# Interface variants of a minibinder against Salmonella OrgA

A methionine beside a stretch of alanine-rich helix marks the binding site on OrgA, the oxygen-regulated invasion protein of Salmonella typhimurium. A 92-residue minibinder meets this surface mainly through its first helix. All structures and changes in binding described here come from computation, not experiment.

Target: MIRRNRQMNRQPLPIIWQRIIFDPLSYIHPQRLQIAPEMIVRPAARAAANELILAAWRLKNGEKECIQNSLTQLWLRQWRRLPQVAYLLGCHKLRADLARQGALLGLPDWAQAFLAMHQGTSLSVCNKAPNHRFLLSVGYAQLNALNEFLPESLAQRFPLLFPPFIEEALKQDAVEMSILLLALQYAQKYPNTVPAFAC

Starting binder: SSKFDSLSEKEKAKRESEQRQKNLQLAIYGYHLVDKNPNNPKAKELYKKLKRWKGKPTKGKISKKEVREIKELQKDVAGGDSPFYQRFMRLT

In silico complex, binder last:
């Protein structure tokens, strides 16, 4: 019997949207803000912390924005998965470099399996094996290129899912939708993880 | 030309980001203490100071004097020997 561990994305889209807008504590990357859980257990304290984050990053509240766009609805449903998806897209983009430099076996098993099923031309950008940080950054940039099709409130929040180092990422063309959808479908079969980065 | 200048700008941005996190952690701990101690006169004073900070934690415009005043109030509310307070100070 397959156990369905349904995440919060079974909720109505307006509820998911409100949570992303007003509760960035639920998804902000720890390297951007690390808070001892005891400080945010009580509702009033959590609300105050979230308001400080909204002010700190000058995040707009999405008033009068529309969420009927299909990409927007996909982002809302898959919000917490986007870092893992970015990692897969980085691996896909640089798969030739990973193969040539013997780095494929250093990837998580789920990333190796994804690459084995997907072929095509690849970008070769370095004479060293791409590290996990670079892979995440390349994938981030491909997703970030889609921000012009998102409500501004979501586009502002998207980088908060990621470590600060992705802000140094070089611009990339937007990922092809077919590749994005395959990476999303594939990622759902595995635990939502991204390789750890040394601190 | 620009590589040396670029490293300087990256270091400045990194330090500003680190200061933003420290300021936010300080403010968030303050609101935690206020919430847990609603009838404490020092907590009420702490709340007033935190309210005036609105947005300031991110701009790096909080003076060292203001930071000291907040930390003193936090110590007064939490108790300097409190295990949680001591753990918080080691993290920040």

Each mutant is built on the running best, initially the starting binder. Edited residues always belong to the binder, and the residues they contact belong to OrgA.

## 1. H32Y, G55D

H32 in helix 1 rests on that methionine, target M39, while G55 in helix 2 grazes A55. The variant is predicted to bind less tightly than the running best, though with some doubt, and is set aside. Y32 still meets M39, and D55 has no lasting partner. Binder I28 loses M39 and binder T58 loses A56, which may outweigh a new salt bridge from binder K54 to E51.

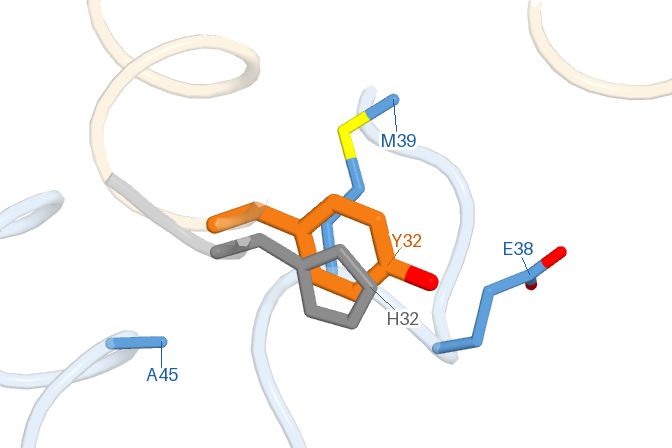
H32Y near target E38, M39 and A45, with the old side chain gray, the new one orange and target residues blue. The close-ups each come from a single predicted structure, whose polar contacts are dashed; a bond that most other predictions lack is treated as absent in the text.

## 2. L24H, Y31M, D35E, T58L

L24 sits among target L33, L52, A56 and W57, Y31 covers A48 and L52, D35 pairs with R42, and T58 touches A56. With the running best as the baseline, these edits sharply lower predicted affinity and are dropped. The complex cannot be modelled reliably. A polar histidine in leucine's hydrophobic niche is one plausible cause.

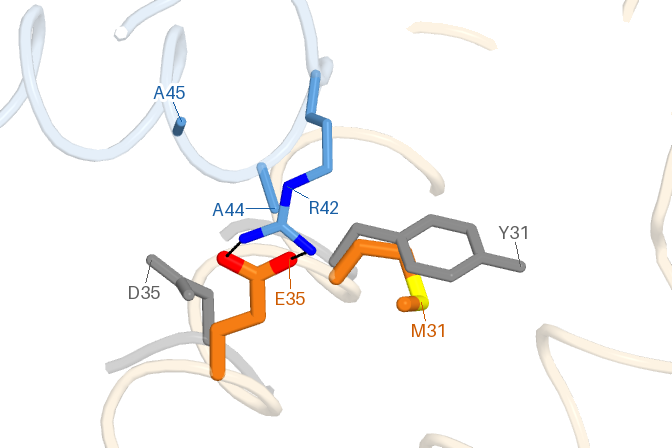
D35E and Y31M near target R42, A44 and A45, with the old binder superimposed on the new pose.

## 3. I28W, Y31L, K36Q

Along helix 1, I28 contacts target I35, M39 and A49, Y31 lies over A48 and L52, and K36 brushes R42. Introducing these edits slightly lowers computed affinity, so none is kept. W28 adds I40, A48 and a hydrogen bond to the A45 backbone, L31 retains only L52, and Q36 stays peripheral. The binder shifts, perhaps to fit the bulky indole, and its Y29 and H32 come off M39.

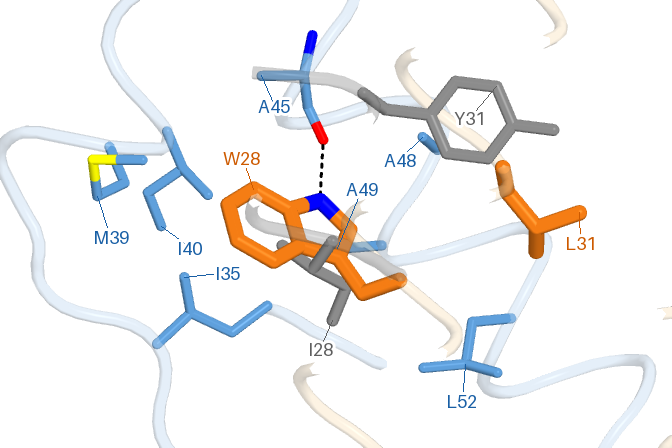
I28W and Y31L among target I35, M39, I40, A45, A48, A49 and L52.

## 4. Q21W, G55F, F84W

Q21 in helix 1 lies against target R32 and L33 and hydrogen-bonds to the Q34 backbone. G55 skims A55, and F84 in helix 4 covers E38 and M39. The mutant is expected to bind far less avidly than the running best and is discarded. Its placement is uncertain, although three enlarged side chains could well crowd the interface.

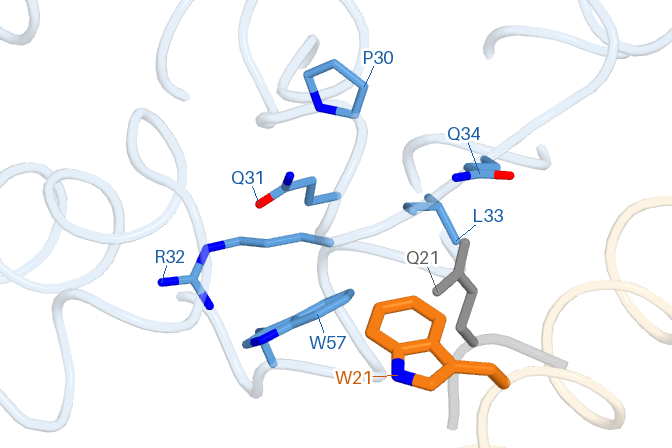
Q21W beside target P30 to Q34 and W57.

## 5. Q25I, H32Y, D35E, T58V

Q25 hydrogen-bonds to the backbone of target Q34, while H32, D35 and T58 meet M39, R42 and A56, respectively. The computed call is far worse, and the running best stands. No dependable binding geometry emerges. Isoleucine cannot make glutamine's side-chain hydrogen bond, and D35E also appears in mutant 2, so either may contribute.

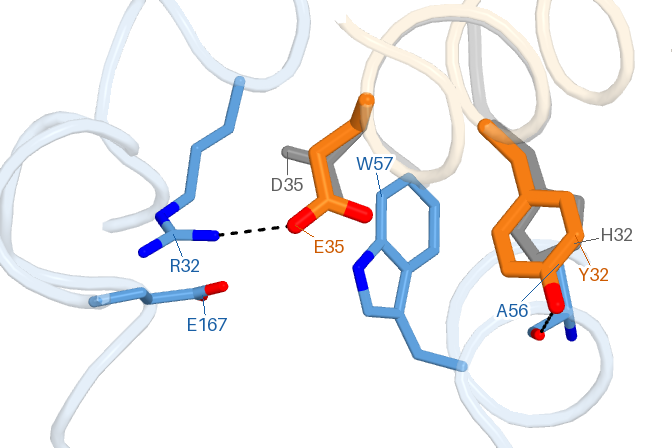
D35E and H32Y with target R32, A56, W57 and E167, the old binder overlaid on the new pose.

## 6. H32Y, F84L, L91R

H32 and F84 both lean on target M39, F84 also reaches E38, and loop residue L91 has no regular partner. Owing to these edits, the modelled complex strengthens, and this mutant becomes the running best. Y32 and L84 each contact E38 and M39, while R91 remains free. Since H32Y also occurs in two weaker mutants, any benefit may depend on its neighbours, with the smaller L84 perhaps making room.

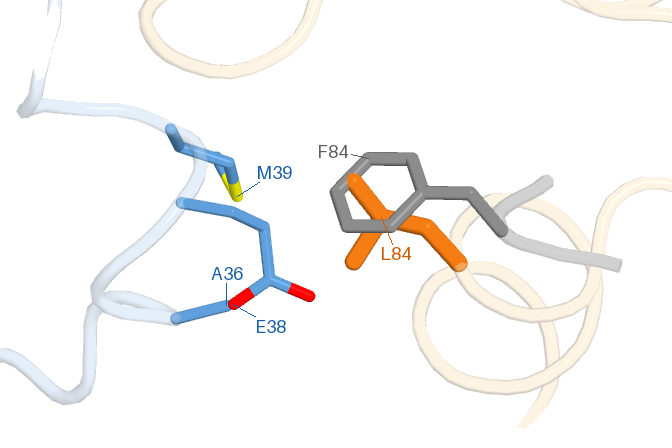
F84L beside target A36, E38 and M39.

## 7. Y32F, R91H

Y32 spans target E38 and M39, whereas R91 holds no stable contact. This variant is predicted to bind less tightly than the running best and is not retained. F32 keeps M39 but loses E38, and H91 just reaches Q34. The tyrosine hydroxyl may suit this acidic edge, though the second edit prevents a firm assignment.

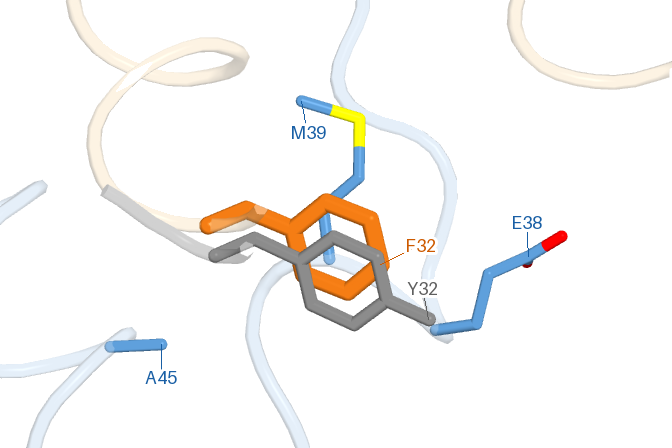
Y32F near target E38, M39 and A45.

## 8. R87E, R91L

R87 in helix 4 forms a salt bridge with target E38, and R91 is unengaged. The edits keep computed affinity near baseline, leaving the running best unchanged. E87 loses the bridge and L91 grazes Q34. A new hydrogen bond from binder Y32 to E38 may compensate, or the bridge may simply contribute little.

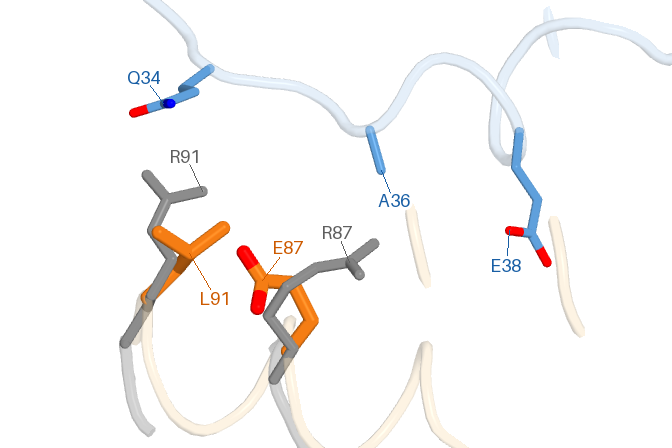
R91L and R87E near target Q34, A36 and E38.

## 9. L24I, I28W, R91Y

L24 nestles against target L33, L52, A56 and W57, I28 meets I35 and A49, and R91 has no settled partner. Introducing these edits greatly lowers predicted affinity, and they are dropped. The new contacts cannot be assigned. Because I28W accompanies only a slight loss in mutant 3, suspicion falls on the β-branched I24, or on crowding between W28 and the binder's retained Y31.

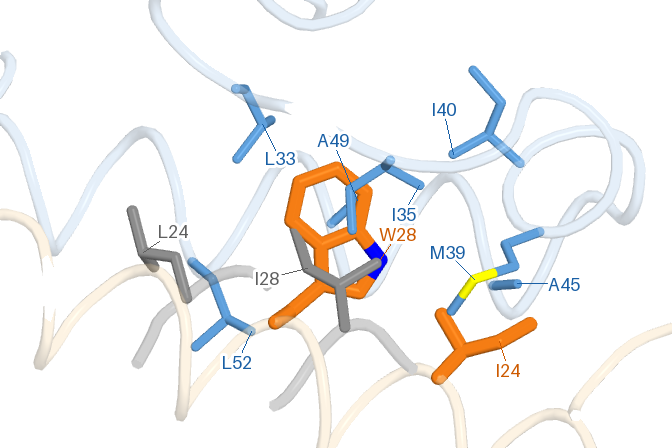
I28W and L24I among target L33, I35, M39, I40, A45, A49 and L52.

## 10. K14H, K54W

K14 in helix 1 makes no persistent contact, while K54 in helix 2 pairs with target E51. The mutant is expected to bind more avidly than the running best and takes its place. H14 stays off the target, but W54 lies across L52, A55 and A56. Covering this nonpolar patch is the likelier explanation, although neither edit is tested alone.

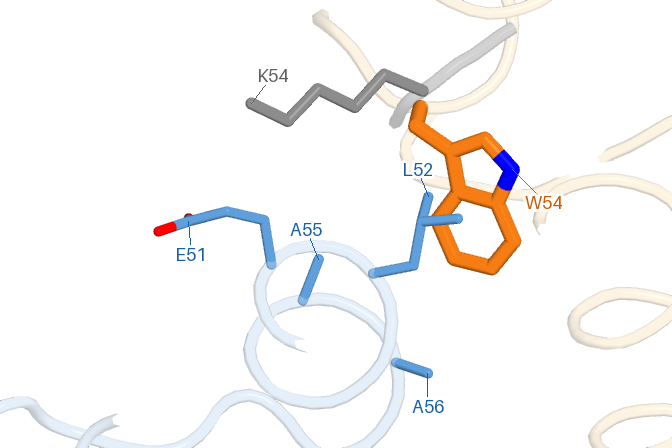
K54W beside target E51, L52, A55 and A56.

## 11. R20K, W54K, K59N

R20 in helix 1 rests on target A56 and W57, W54 covers L52, A55 and A56, and K59 is unpaired. The predicted call is worse, so the running best stays. Neither new lysine holds a contact, although N59 hydrogen-bonds to R58. Reduced nonpolar coverage may be responsible, along with the lost bond from binder Q21 to the Q34 backbone.

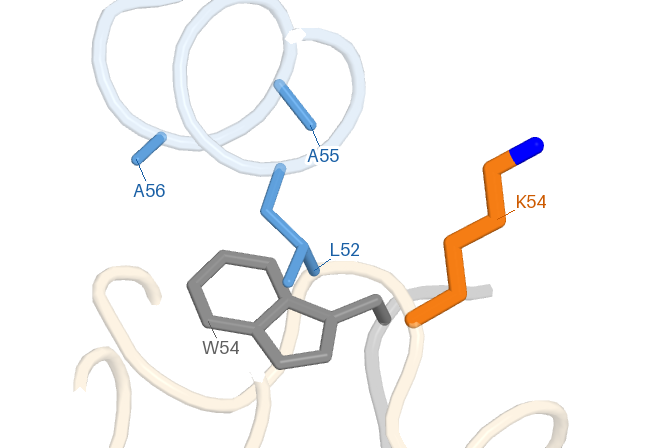
W54K near target L52, A55 and A56.

## 12. R20K, Q21I, R87E

R20 contacts target A56 and W57, Q21 engages L33 and the Q34 backbone, and R87 now only skims E38. With these edits, the modelled complex remains about as stable as before, and they are not adopted. K20 makes only glancing contact, E87 has no steady partner, and I21 settles on W57. That hydrophobic contact may offset the lost hydrogen bond.

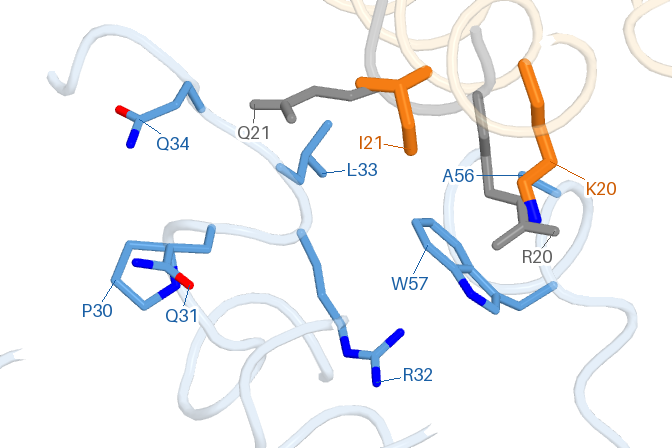
Q21I and R20K beside target P30 to Q34, A56 and W57.

## 13. Y31K, Y32I

Y31 covers target A48 and L52, and Y32 covers E38 and M39. The variant is predicted to bind far less tightly than the running best and is rejected. It yields no trustworthy pose. Removing both rings, and placing a charge against alanine and leucine, probably undermines the packing of helix 1.

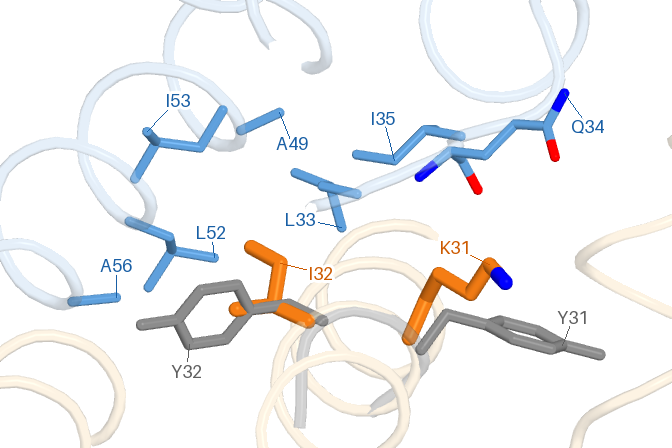
Y32I and Y31K with target L33, Q34, I35, A49, L52, I53 and A56, the old binder superimposed on the new pose.

## 14. R20K, G55D, R91L

R20 lies on target A56 and W57, G55 has no regular contact, and R91 brushes Q34. Relative to the running best, computed affinity is essentially unchanged, and the edits are not carried forward. K20 preserves both contacts, while D55 and L91 are unengaged. Lysine's aliphatic stem can apparently stand in for arginine's here.

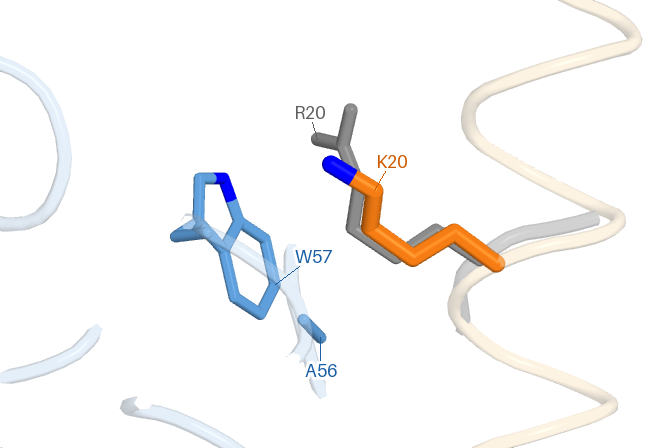
R20K beside target A56 and W57.

## 15. R20K, W54K, P57I, K59N

R20 meets target A56 and W57, and W54 spans L52, A55 and A56. P57 and K59 in helix 2 lack steady partners. Introducing these edits raises predicted affinity, and all are kept. K20 retains W57, K54 and N59 touch the target only lightly, and binder T58 gains A55 and A56.

Only P57I separates this mutant from the weaker mutant 11, so it accounts for the difference between them, yet I57 makes no lasting contact. Replacing proline, which lacks a backbone amide hydrogen, may let helix 2 settle more favorably against the target.

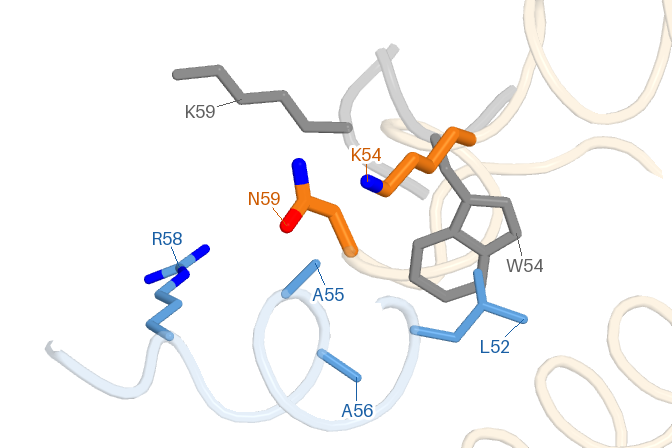
W54K and K59N near target L52, A55, A56 and R58.

## The best design and what OrgA favors

Mutant 15 is the best overall and is predicted to bind far better than the starting binder, with a confidently modelled interface. It carries K14H, R20K, H32Y, P57I, K59N, F84L and L91R.

Final binder: SSKFDSLSEKEKAHRESEQKQKNLQLAIYGYYLVDKNPNNPKAKELYKKLKRWKGKITNGKISKKEVREIKELQKDVAGGDSPLYQRFMRRT

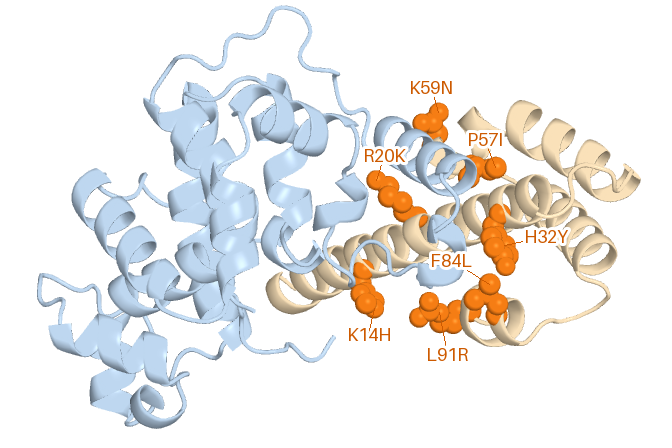
The final complex, with OrgA pale blue, the binder pale orange and side chains that differ from the start as orange spheres.

The predictions favor a closely fitted hydrophobic face on binder helix 1: leucine at 24 between target L33 and W57, isoleucine at 28 against I35 and A49, and tyrosines at 31 and 32 over L52 and M39. Polar contacts border this face, with binder Q21 and Q25 bonding to the Q34 backbone and binder D35 pairing with R42. Support comes from leucine at 84 on M39, threonine at 58 on A55 and A56, and isoleucine rather than proline at 57. Binder positions 20, 87 and 91 appear more tolerant, and tryptophan at 54 is dispensable in the final context.

Because the edits come in groups, the cautions are inferences. The predictions argue against polar or β-branched residues at binder position 24, tryptophan at 21, 28 or 84, lengthening D35, and giving up the tyrosines at 31 and 32.